# Editing a nanobody against a Ruegeria helix-turn-helix protein

The target was a helix-turn-helix domain-containing protein from Ruegeria sp., possibly a single domain of the full protein. The binder was a 120-residue nanobody (VHH).

Target sequence: MSLRDLLPLSLREVADHAGAHIACAVALEFGGTVWRVPSHKTHPDAVRLRDLVGEAPVITLTLTLGGHSLDVPLARRAVVRWLAERGMGTTAIAARLHMTRSTVRRYMREGRG

Starting nanobody: QVQLVETGGGLVQAGGSLRLSCAASGNRLNLLARGWFRQAPGKQRELVAAIFEDDSTVYADSVKGRFTISRDNTKGSVYLQMNSLKPEDTAVYYCAANFKSRSGGISNYWGRGTQVTVSS

Predicted complex (target, then binder):
């Protein structure tokens, strides 16, 4: 099951325009908020995302969805998978996302397929 | 309704140059940011270059030093000067742009694309 398939529908739009990795980064950094997509590469949020996923996906996001407001879901199943793919261990993921290790492991099993 | 129209594509020998142009048809558009993307057969679309309202620019690493994005505000046009072309630059090139409406909303548009073919 791909990262895109684990994303809630509202973030699949981000994934379709700018990629699943930046959609997961948006969920990680801005989940649970109403968030305005940056319209310029110098915006602090654009810089933060660039540090996570590189410049090209961020510029693509600004050109396609810049200025739009999004209700950003937590997308924990997708974010857990994405952080694991980046090499983060279960304990570190649990700490970063304020989850139990048991829940992190369960989410990793649910996304397997 | 806005249309973006790319021109300037074609067939060129490696080491050659092409200049792409992108014009917005439609009136009273406040262009915020503009970019060029490309897609080669069997590959994902990738950012090539972008230019913002303040004239700041971004380039893909693969084109830095060879390609230059620019704009002409009097014509509402954006250009991509492509020098020292390589067969790897062969792709359909798309123009994209953000527009700010009079109500303050932002709309995003793509062109139909223009083919660039670089022969070895």
């Amino acid at each position: 099951m791909s990262l895109r398939d684990l994303l809630p529908l509202s973030l699949r739009e981000v994934a379709d325009h700018a990629g699943a990795h930046i959609a997961c980064a948006v969920a990680l950094e801005f989940g649970g908020t109403v968030w305005r997509v940056p319209s310029h590469k110098t915006h602090p949020d654009a810089v933060r995302l660039r540090d996570l996923v590189g410049e090209a996906p961020v510029i693509t996001l600004t050109l396609t969805l810049g200025g739009h407001s999004l209700d950003v879901p937590l997308a924990r199943r997708a974010v857990v998978r994405w952080l694991a793919e980046r090499g983060m261990g279960t304990t570190a993921i649990a700490a970063r996302l304020h989850m139990t290790r048991s829940t992190v492991r369960r989410y990793m099993r649910e996304g397997r397929g | 309704q806005v249309q973006l129209v790319e021109t300037g594509g074609g067939l060129v020998q490696a080491g050659g140059s092409l200049r792409l142009s992108c014009a917005a048809s439609g009136n009273r558009l406040n262009l915020l940011a503009r970019g060029w993307f490309r897609q080669a057969p069997g590959k994902q679309r990738e950012l090539v270059a972008a230019i913002f309202e303040d004239d700041s620019t971004v380039y893909a690493d693969s084109v830095k030093g060879r390609f230059t994005i620019s704009r002409d505000n009097t014509k509402g046009s954006v250009y991509l000067q492509m020098n020292s072309l390589k067969p790897e630059d062969t792709a359909v090139y798309y123009c994209a742009a953000n527009f700010k409406s009079r109500s303050g909303g932002i709309s995003n548009y793509w062109g139909r694309g223009t083919q660039v073919t670089v022969s070895s």

Residues are numbered sequentially along each chain, not by an antibody numbering scheme. All structures and binding effects described here were predicted by computation, and none was measured in a laboratory.

The site included a helical stretch of the target bearing E55, A56, I59, T60, T62, L63 and T64, a loop bearing S39, H40 and K41, and the neighboring G66 and G67. In the starting model, the nanobody's framework residues F37, L47 and W110 lay against the helix. From CDR2, F52 and V58 bridged loop and helix, while D54 and the backbone of T57 hydrogen-bonded to target H40 and K41, respectively. From CDR3, N98 and N108 hydrogen-bonded to the helix backbone, and I106 rested on target G67.

Each design was made from, and compared with, the best one so far, called the working design.

## 1. N98D

The edit N98D in CDR3 made predicted binding far weaker. N98 had hydrogen-bonded to the backbone of target T62 and rested against L63. With aspartate, the complex could not be modelled with confidence. Aspartate is about the size of asparagine, but it is charged and normally cannot donate a hydrogen bond, so it may have been poorly suited to a spot beside backbone carbonyls and a leucine. The starting nanobody remained the working design.

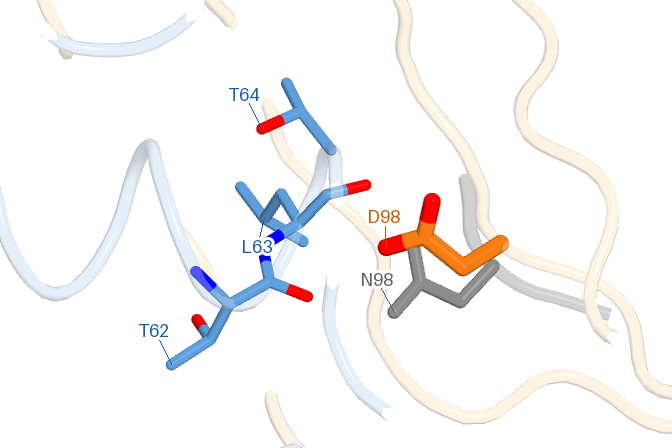
N98D is laid onto the earlier design's pose near target T62, L63 and T64, with the old side chain in gray, the new one in orange and target residues in blue. Each close-up shows one of several predicted models, with close polar atoms joined by dashes; some don't hold up in repeat predictions, and the text doesn't count them.

## 2. V58Y

With V58Y in CDR2, the design ranked far better. Valine had touched target K41, E55 and I59, whereas tyrosine lay along E55, A56 and I59, all on the helix. Elsewhere, nanobody I106 gained contact with target S39, and N108 formed a hydrogen bond to the backbone of G66. The broad ring probably covered this helical surface more fully than a short, branched side chain could. V58Y entered the working design.

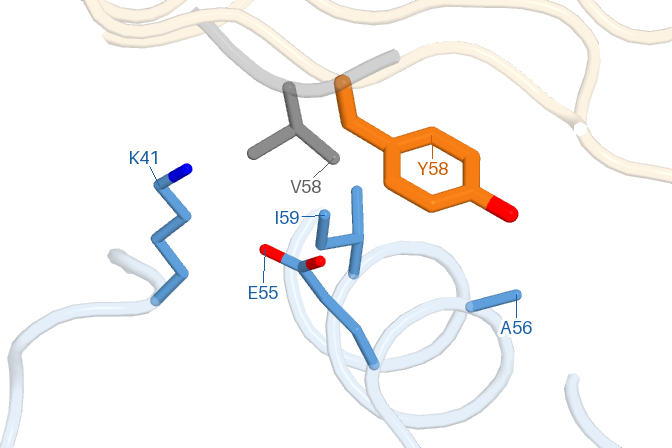
V58Y is shown with target K41, E55, A56 and I59.

## 3. F52I

F52I, also in CDR2, was expected to hurt binding greatly. Phenylalanine had reached target H40, K41 and I59, and isoleucine kept K41 and I59 but lost H40. Both residues are hydrophobic, which suggested that the reach and flat shape of the ring mattered in the space between loop and helix. F52 was kept.

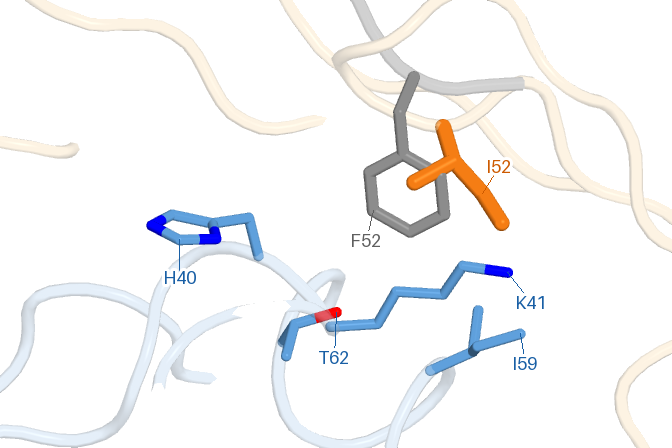
F52I is shown with target H40, K41, I59 and T62.

## 4. G35F

Predicted binding was far weaker after the CDR1 edit G35F. Glycine had only grazed target L63, and the phenylalanine variant yielded no reliable model of the complex. A light contact need not mean spare room: the absence of a side chain may have been what let the helix approach so closely. The edit was discarded.

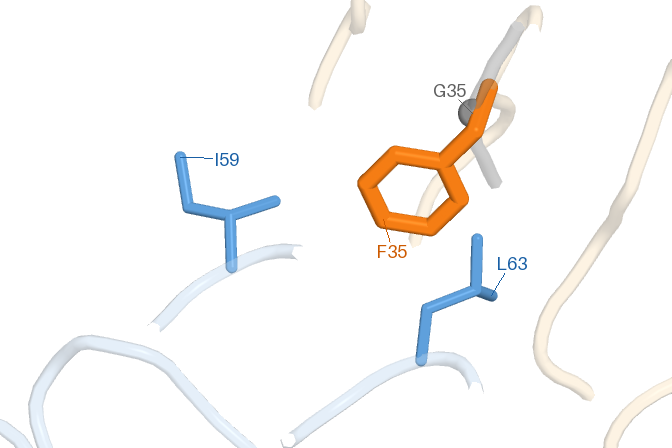
G35F is shown with target I59 and L63.

## 5. N98L

The design carrying N98L ranked better. Leucine gave up the asparagine's hydrogen bond to the backbone of target T62 and instead nestled against S39 and G66. The contacts from nanobody I106 to target S39 and from N108 to the G66 backbone also disappeared. A well-fitted nonpolar side chain was apparently worth more here than the hydrogen bonds it cost, perhaps because polar groups must shed water before they can pair. N98L joined V58Y in the working design.

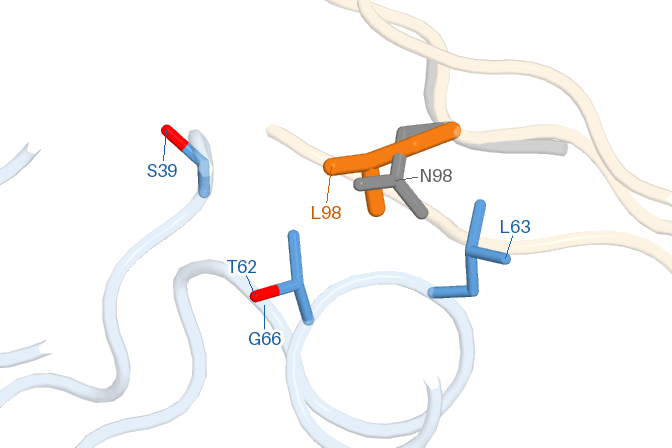
N98L is shown with target S39, T62, L63 and G66.

## 6. R34S + S101L

R34S in CDR1 and S101L in CDR3 together made predicted binding stronger. Position 34 only brushed target L63, as either arginine or serine, and position 101 had no lasting contact with the target before or after. The contacts therefore did not explain the gain, and neither edit could be credited separately. Both were carried into the working design.

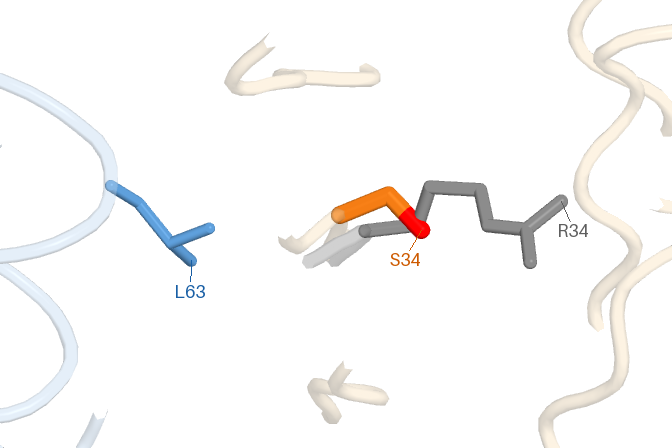
R34S is shown with target L63.

## 7. S56G + L98F

The pair S56G + L98F ranked far worse. In CDR2, glycine lost the faint contact that S56 had made with target H40 and K41. In CDR3, phenylalanine found no steady partner, where leucine had met S39 and G66. The hold on the target loop also loosened: nanobody F52 and D54 lost H40, and T57 lost its backbone hydrogen bond to K41. An oversized ring at 98, a more flexible CDR2, or both could have been responsible. Neither edit was kept.

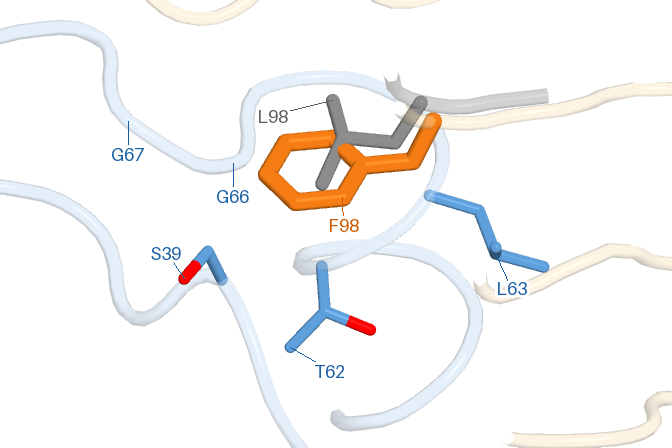
L98F is shown with target S39, T62, L63, G66 and G67.

## 8. A33K + G35M

Combining A33K and G35M in CDR1 was expected to hurt binding severely. A33 had lightly touched target S39 and L63, and G35 had skimmed L63. With long side chains at both positions, no dependable binding arrangement emerged. Crowding near L63 was a plausible cause, as with G35F, although the new charge at 33 might also have contributed. The working design stayed as it was.

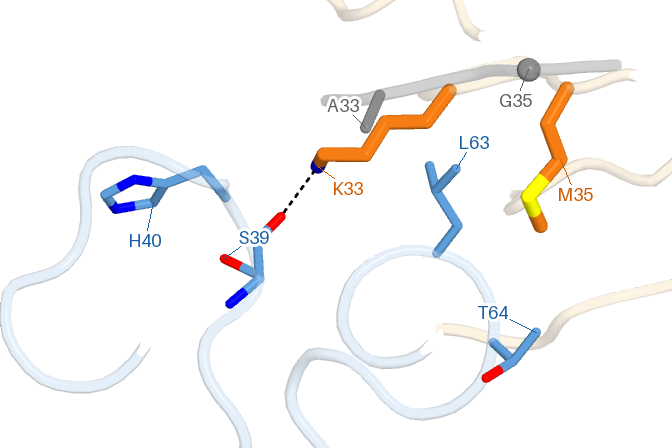
A33K + G35M is shown with target S39, H40, L63 and T64.

## 9. T57I

T57I left predicted binding about the same. This CDR2 residue hydrogen-bonded to target K41 through its backbone, and isoleucine preserved that bond. The threonine hydroxyl thus appeared to contribute little. With no clear gain, T57 was retained.

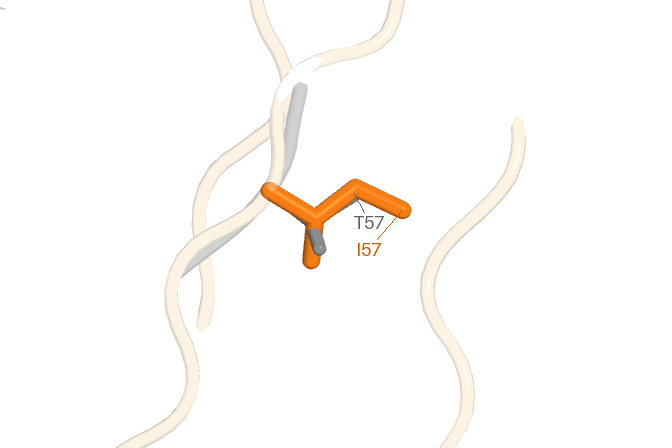
T57I is shown alone, with no target residue close enough to be drawn.

## 10. Y58S + L98I

With Y58S + L98I, predicted binding was weaker. Serine at 58 replaced the ring's packing on target E55, A56 and I59 with hydrogen bonds to K41 and E55. Isoleucine at 98 kept S39 but touched L63 in place of G66, and nanobody N108 gained a hydrogen bond to target H68. The added polar contacts seemingly did not make up for the altered packing, though the loss could not be divided between the edits. Both were dropped.

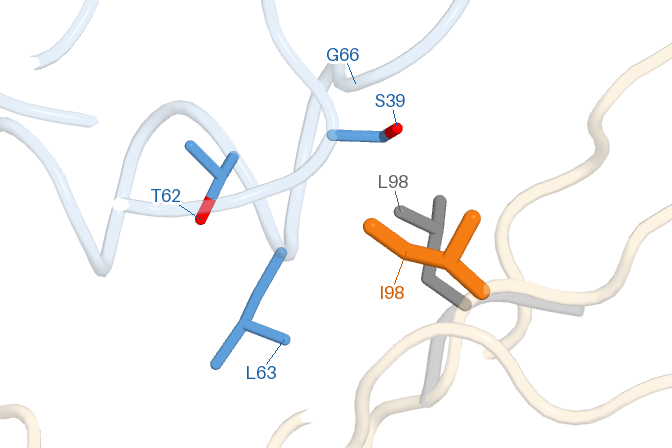
L98I is shown with target S39, T62, L63 and G66.

## 11. G35S

G35S ranked far worse. Serine pressed against target L63, which glycine had scarcely reached, and the surrounding contacts shifted. Nanobody L47 exchanged target A56 for L63, L98 lost G66, and N108 no longer packed against T64. Even a small side chain seemed to disturb the seating of the helix, consistent with the results for phenylalanine and methionine here. G35 was kept.

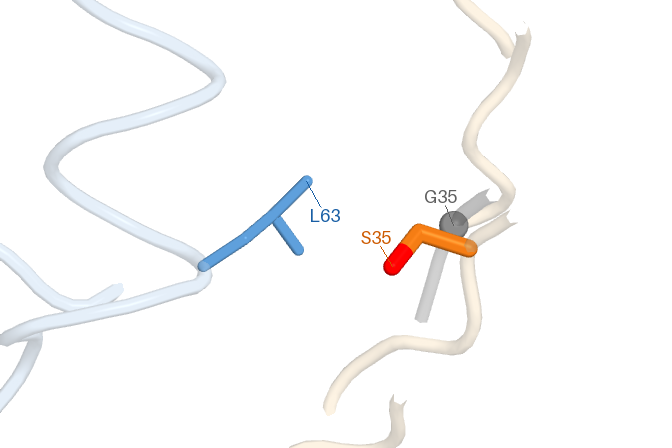
G35S is shown with target L63.

## 12. Y58V

The reversion Y58V made predicted binding weaker. Valine again touched target K41, E55 and I59, giving up the tyrosine's contact with A56. The advantage of the ring therefore persisted after the edits at 34, 98 and 101. Y58 stayed in the working design.

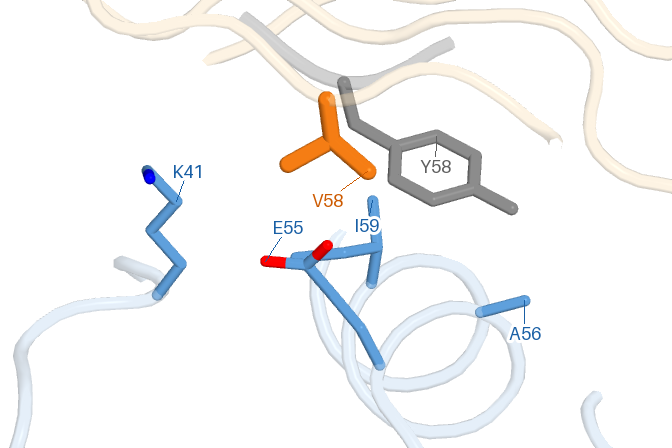
Y58V is shown with target K41, E55, A56 and I59.

## 13. Y58F

The Y58F design ranked about level with the working design. Phenylalanine covered target E55, A56 and I59 just as tyrosine had, although nanobody W110 lost contact with target T64. Since the two side chains differ only by a hydroxyl, the benefit at 58 probably came from the ring itself. The edit was not adopted.

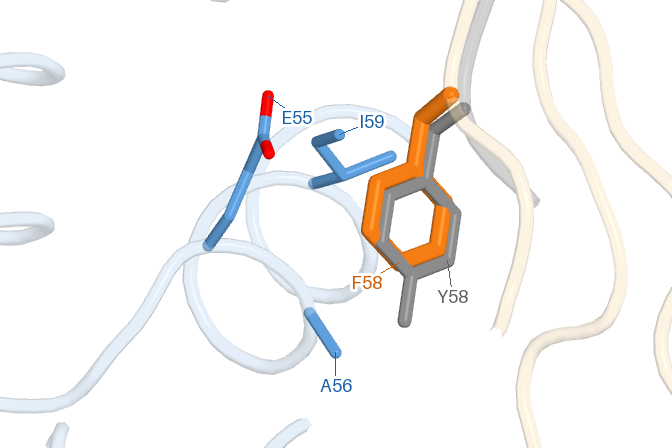
Y58F is shown with target E55, A56 and I59.

## 14. N30G

N30G in CDR1 was expected neither to help nor to hurt appreciably. Neither asparagine nor glycine made sustained contact with the target, so removing the side chain cost no evident interaction. N30 remained.

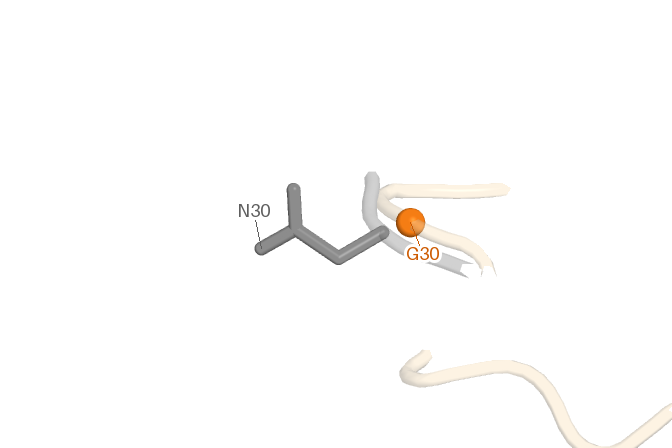
N30G is shown alone, with no target residue near enough to be drawn.

## 15. F52I

F52I, now made in a working design that also carried S34, L98 and L101, again ranked far worse. Isoleucine held only target K41, losing H40 and I59, and the hydrogen bonds from nanobody D54 to H40 and T57 to K41 disappeared. New ones formed from nanobody R45 to the backbone of target H17, and from N108 to H68 and the T64 backbone. These did not compensate, which reinforced the inference that an aromatic ring at 52 helped seat CDR2. The edit was rejected.

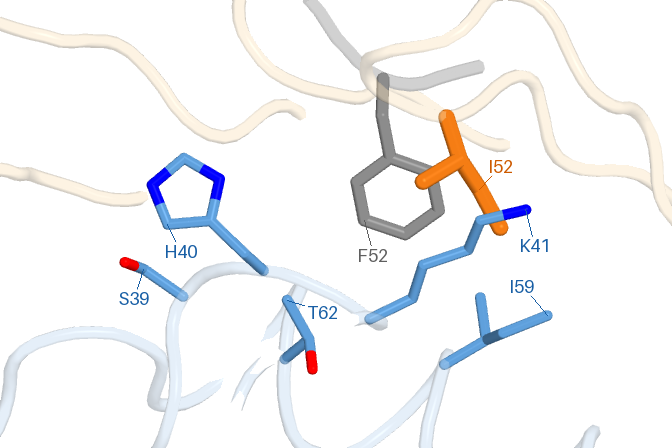
F52I is shown with target S39, H40, K41, I59 and T62.

## 16. F52Y + Y58W

Predicted binding was essentially unchanged by F52Y + Y58W. Tryptophan at 58 still lay on target E55, A56 and I59, while tyrosine at 52 kept K41 and I59 but lost H40. The hydrogen bonds from nanobody D54 and T57 were lost as well. In exchange, nanobody L32 met target H40, A50 met I59, and S56 hydrogen-bonded to K41.

With rings at both positions, the interface apparently tolerated another way of holding the target loop, so the lost H40 contact was probably not the whole explanation for F52I. Opposing effects of the two edits could not be excluded. Neither was carried forward.

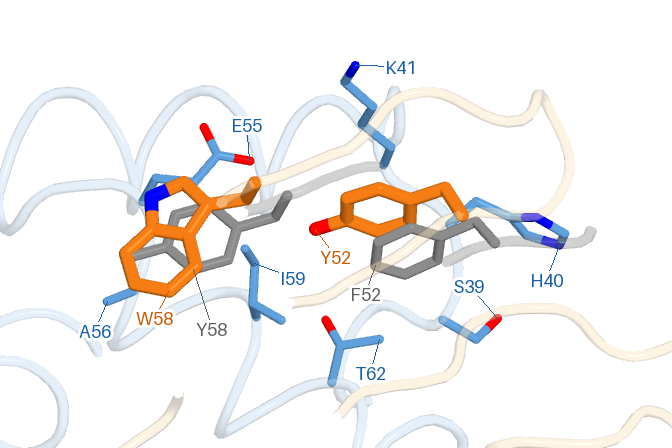
F52Y + Y58W is shown with target S39, H40, K41, E55, A56, I59 and T62.

## 17. T57G

After T57G, the design ranked about the same. Glycine maintained the backbone hydrogen bond to target K41, as threonine and isoleucine had. A bond made by the main chain can survive very different side chains, which likely explained the tolerance at this position. The working design kept T57.

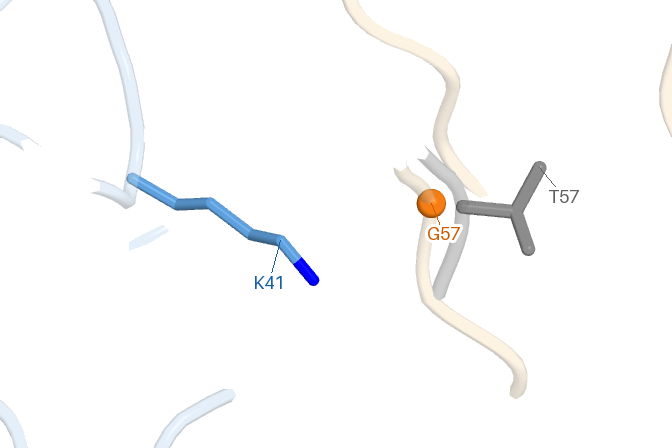
T57G is shown with target K41.

## 18. L98R

L98R was expected to hurt binding. Arginine still touched target S39 and hydrogen-bonded to the backbones of S39 and T62, but it lost the leucine's contact with G66. Nanobody N108 also gained hydrogen bonds to target H68 and the T64 backbone. The cost of partly burying a long, charged side chain may have outweighed these bonds. L98 was retained.

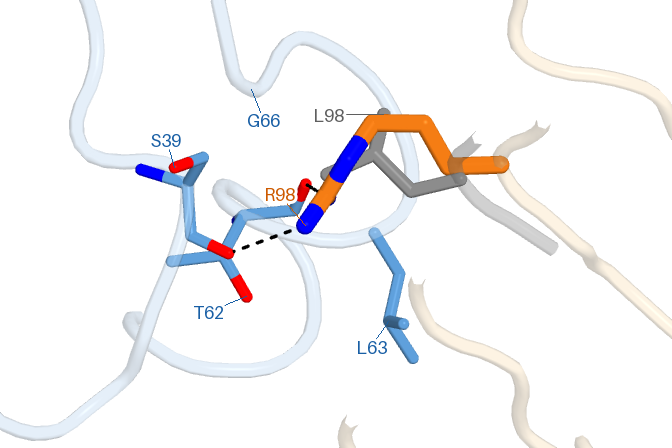
L98R is shown with target S39, T62, L63 and G66.

## The final design

The best overall was design 6, which carried R34S, V58Y, N98L and S101L. It ranked far better than the starting nanobody, and its interface was modelled with confidence.

Final nanobody: QVQLVETGGGLVQAGGSLRLSCAASGNRLNLLASGWFRQAPGKQRELVAAIFEDDSTYYADSVKGRFTISRDNTKGSVYLQMNSLKPEDTAVYYCAALFKLRSGGISNYWGRGTQVTVSS

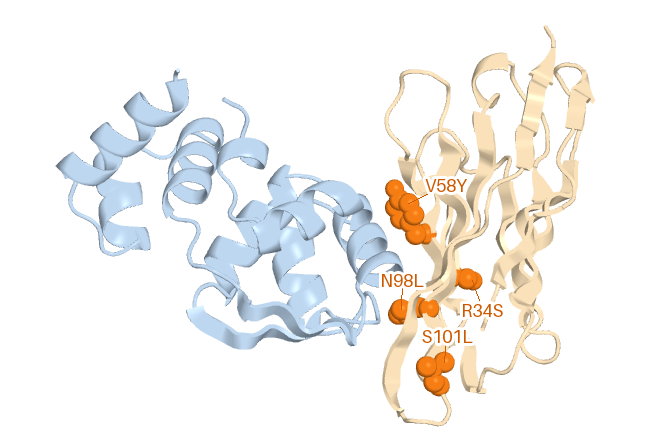
The whole final complex is shown with the target in pale blue, the nanobody in pale orange and the side chains that differ from the start as orange spheres.

## What this target wants from a binder

The predictions favored aromatic side chains at two CDR2 positions. At 52, phenylalanine spanned target H40, K41 and I59, and isoleucine was a poor substitute in both backgrounds. At 58, tyrosine or phenylalanine covered target E55, A56 and I59 and ranked above valine. Tyrosine at 52 and tryptophan at 58 were tolerated as a pair.

At nanobody position 98, the predictions favored leucine, nonpolar and of moderate size, against target S39 and G66. Charge of either sign fared worse, as did phenylalanine and isoleucine, though those two were tried only alongside other edits. At 35, they favored glycine, leaving room for target L63.

Nanobody F37, L47, D54, I106, N108 and W110 completed the modelled interface but were never varied. Positions 30 and 57 tolerated the edits tried, and S34 with L101 was favored as a pair for reasons the contacts did not reveal.

Overall, the predictions favored close packing over additional hydrogen bonds. They argued against adding a side chain at 35, placing a charge at 98, or removing the rings at 52 and 58.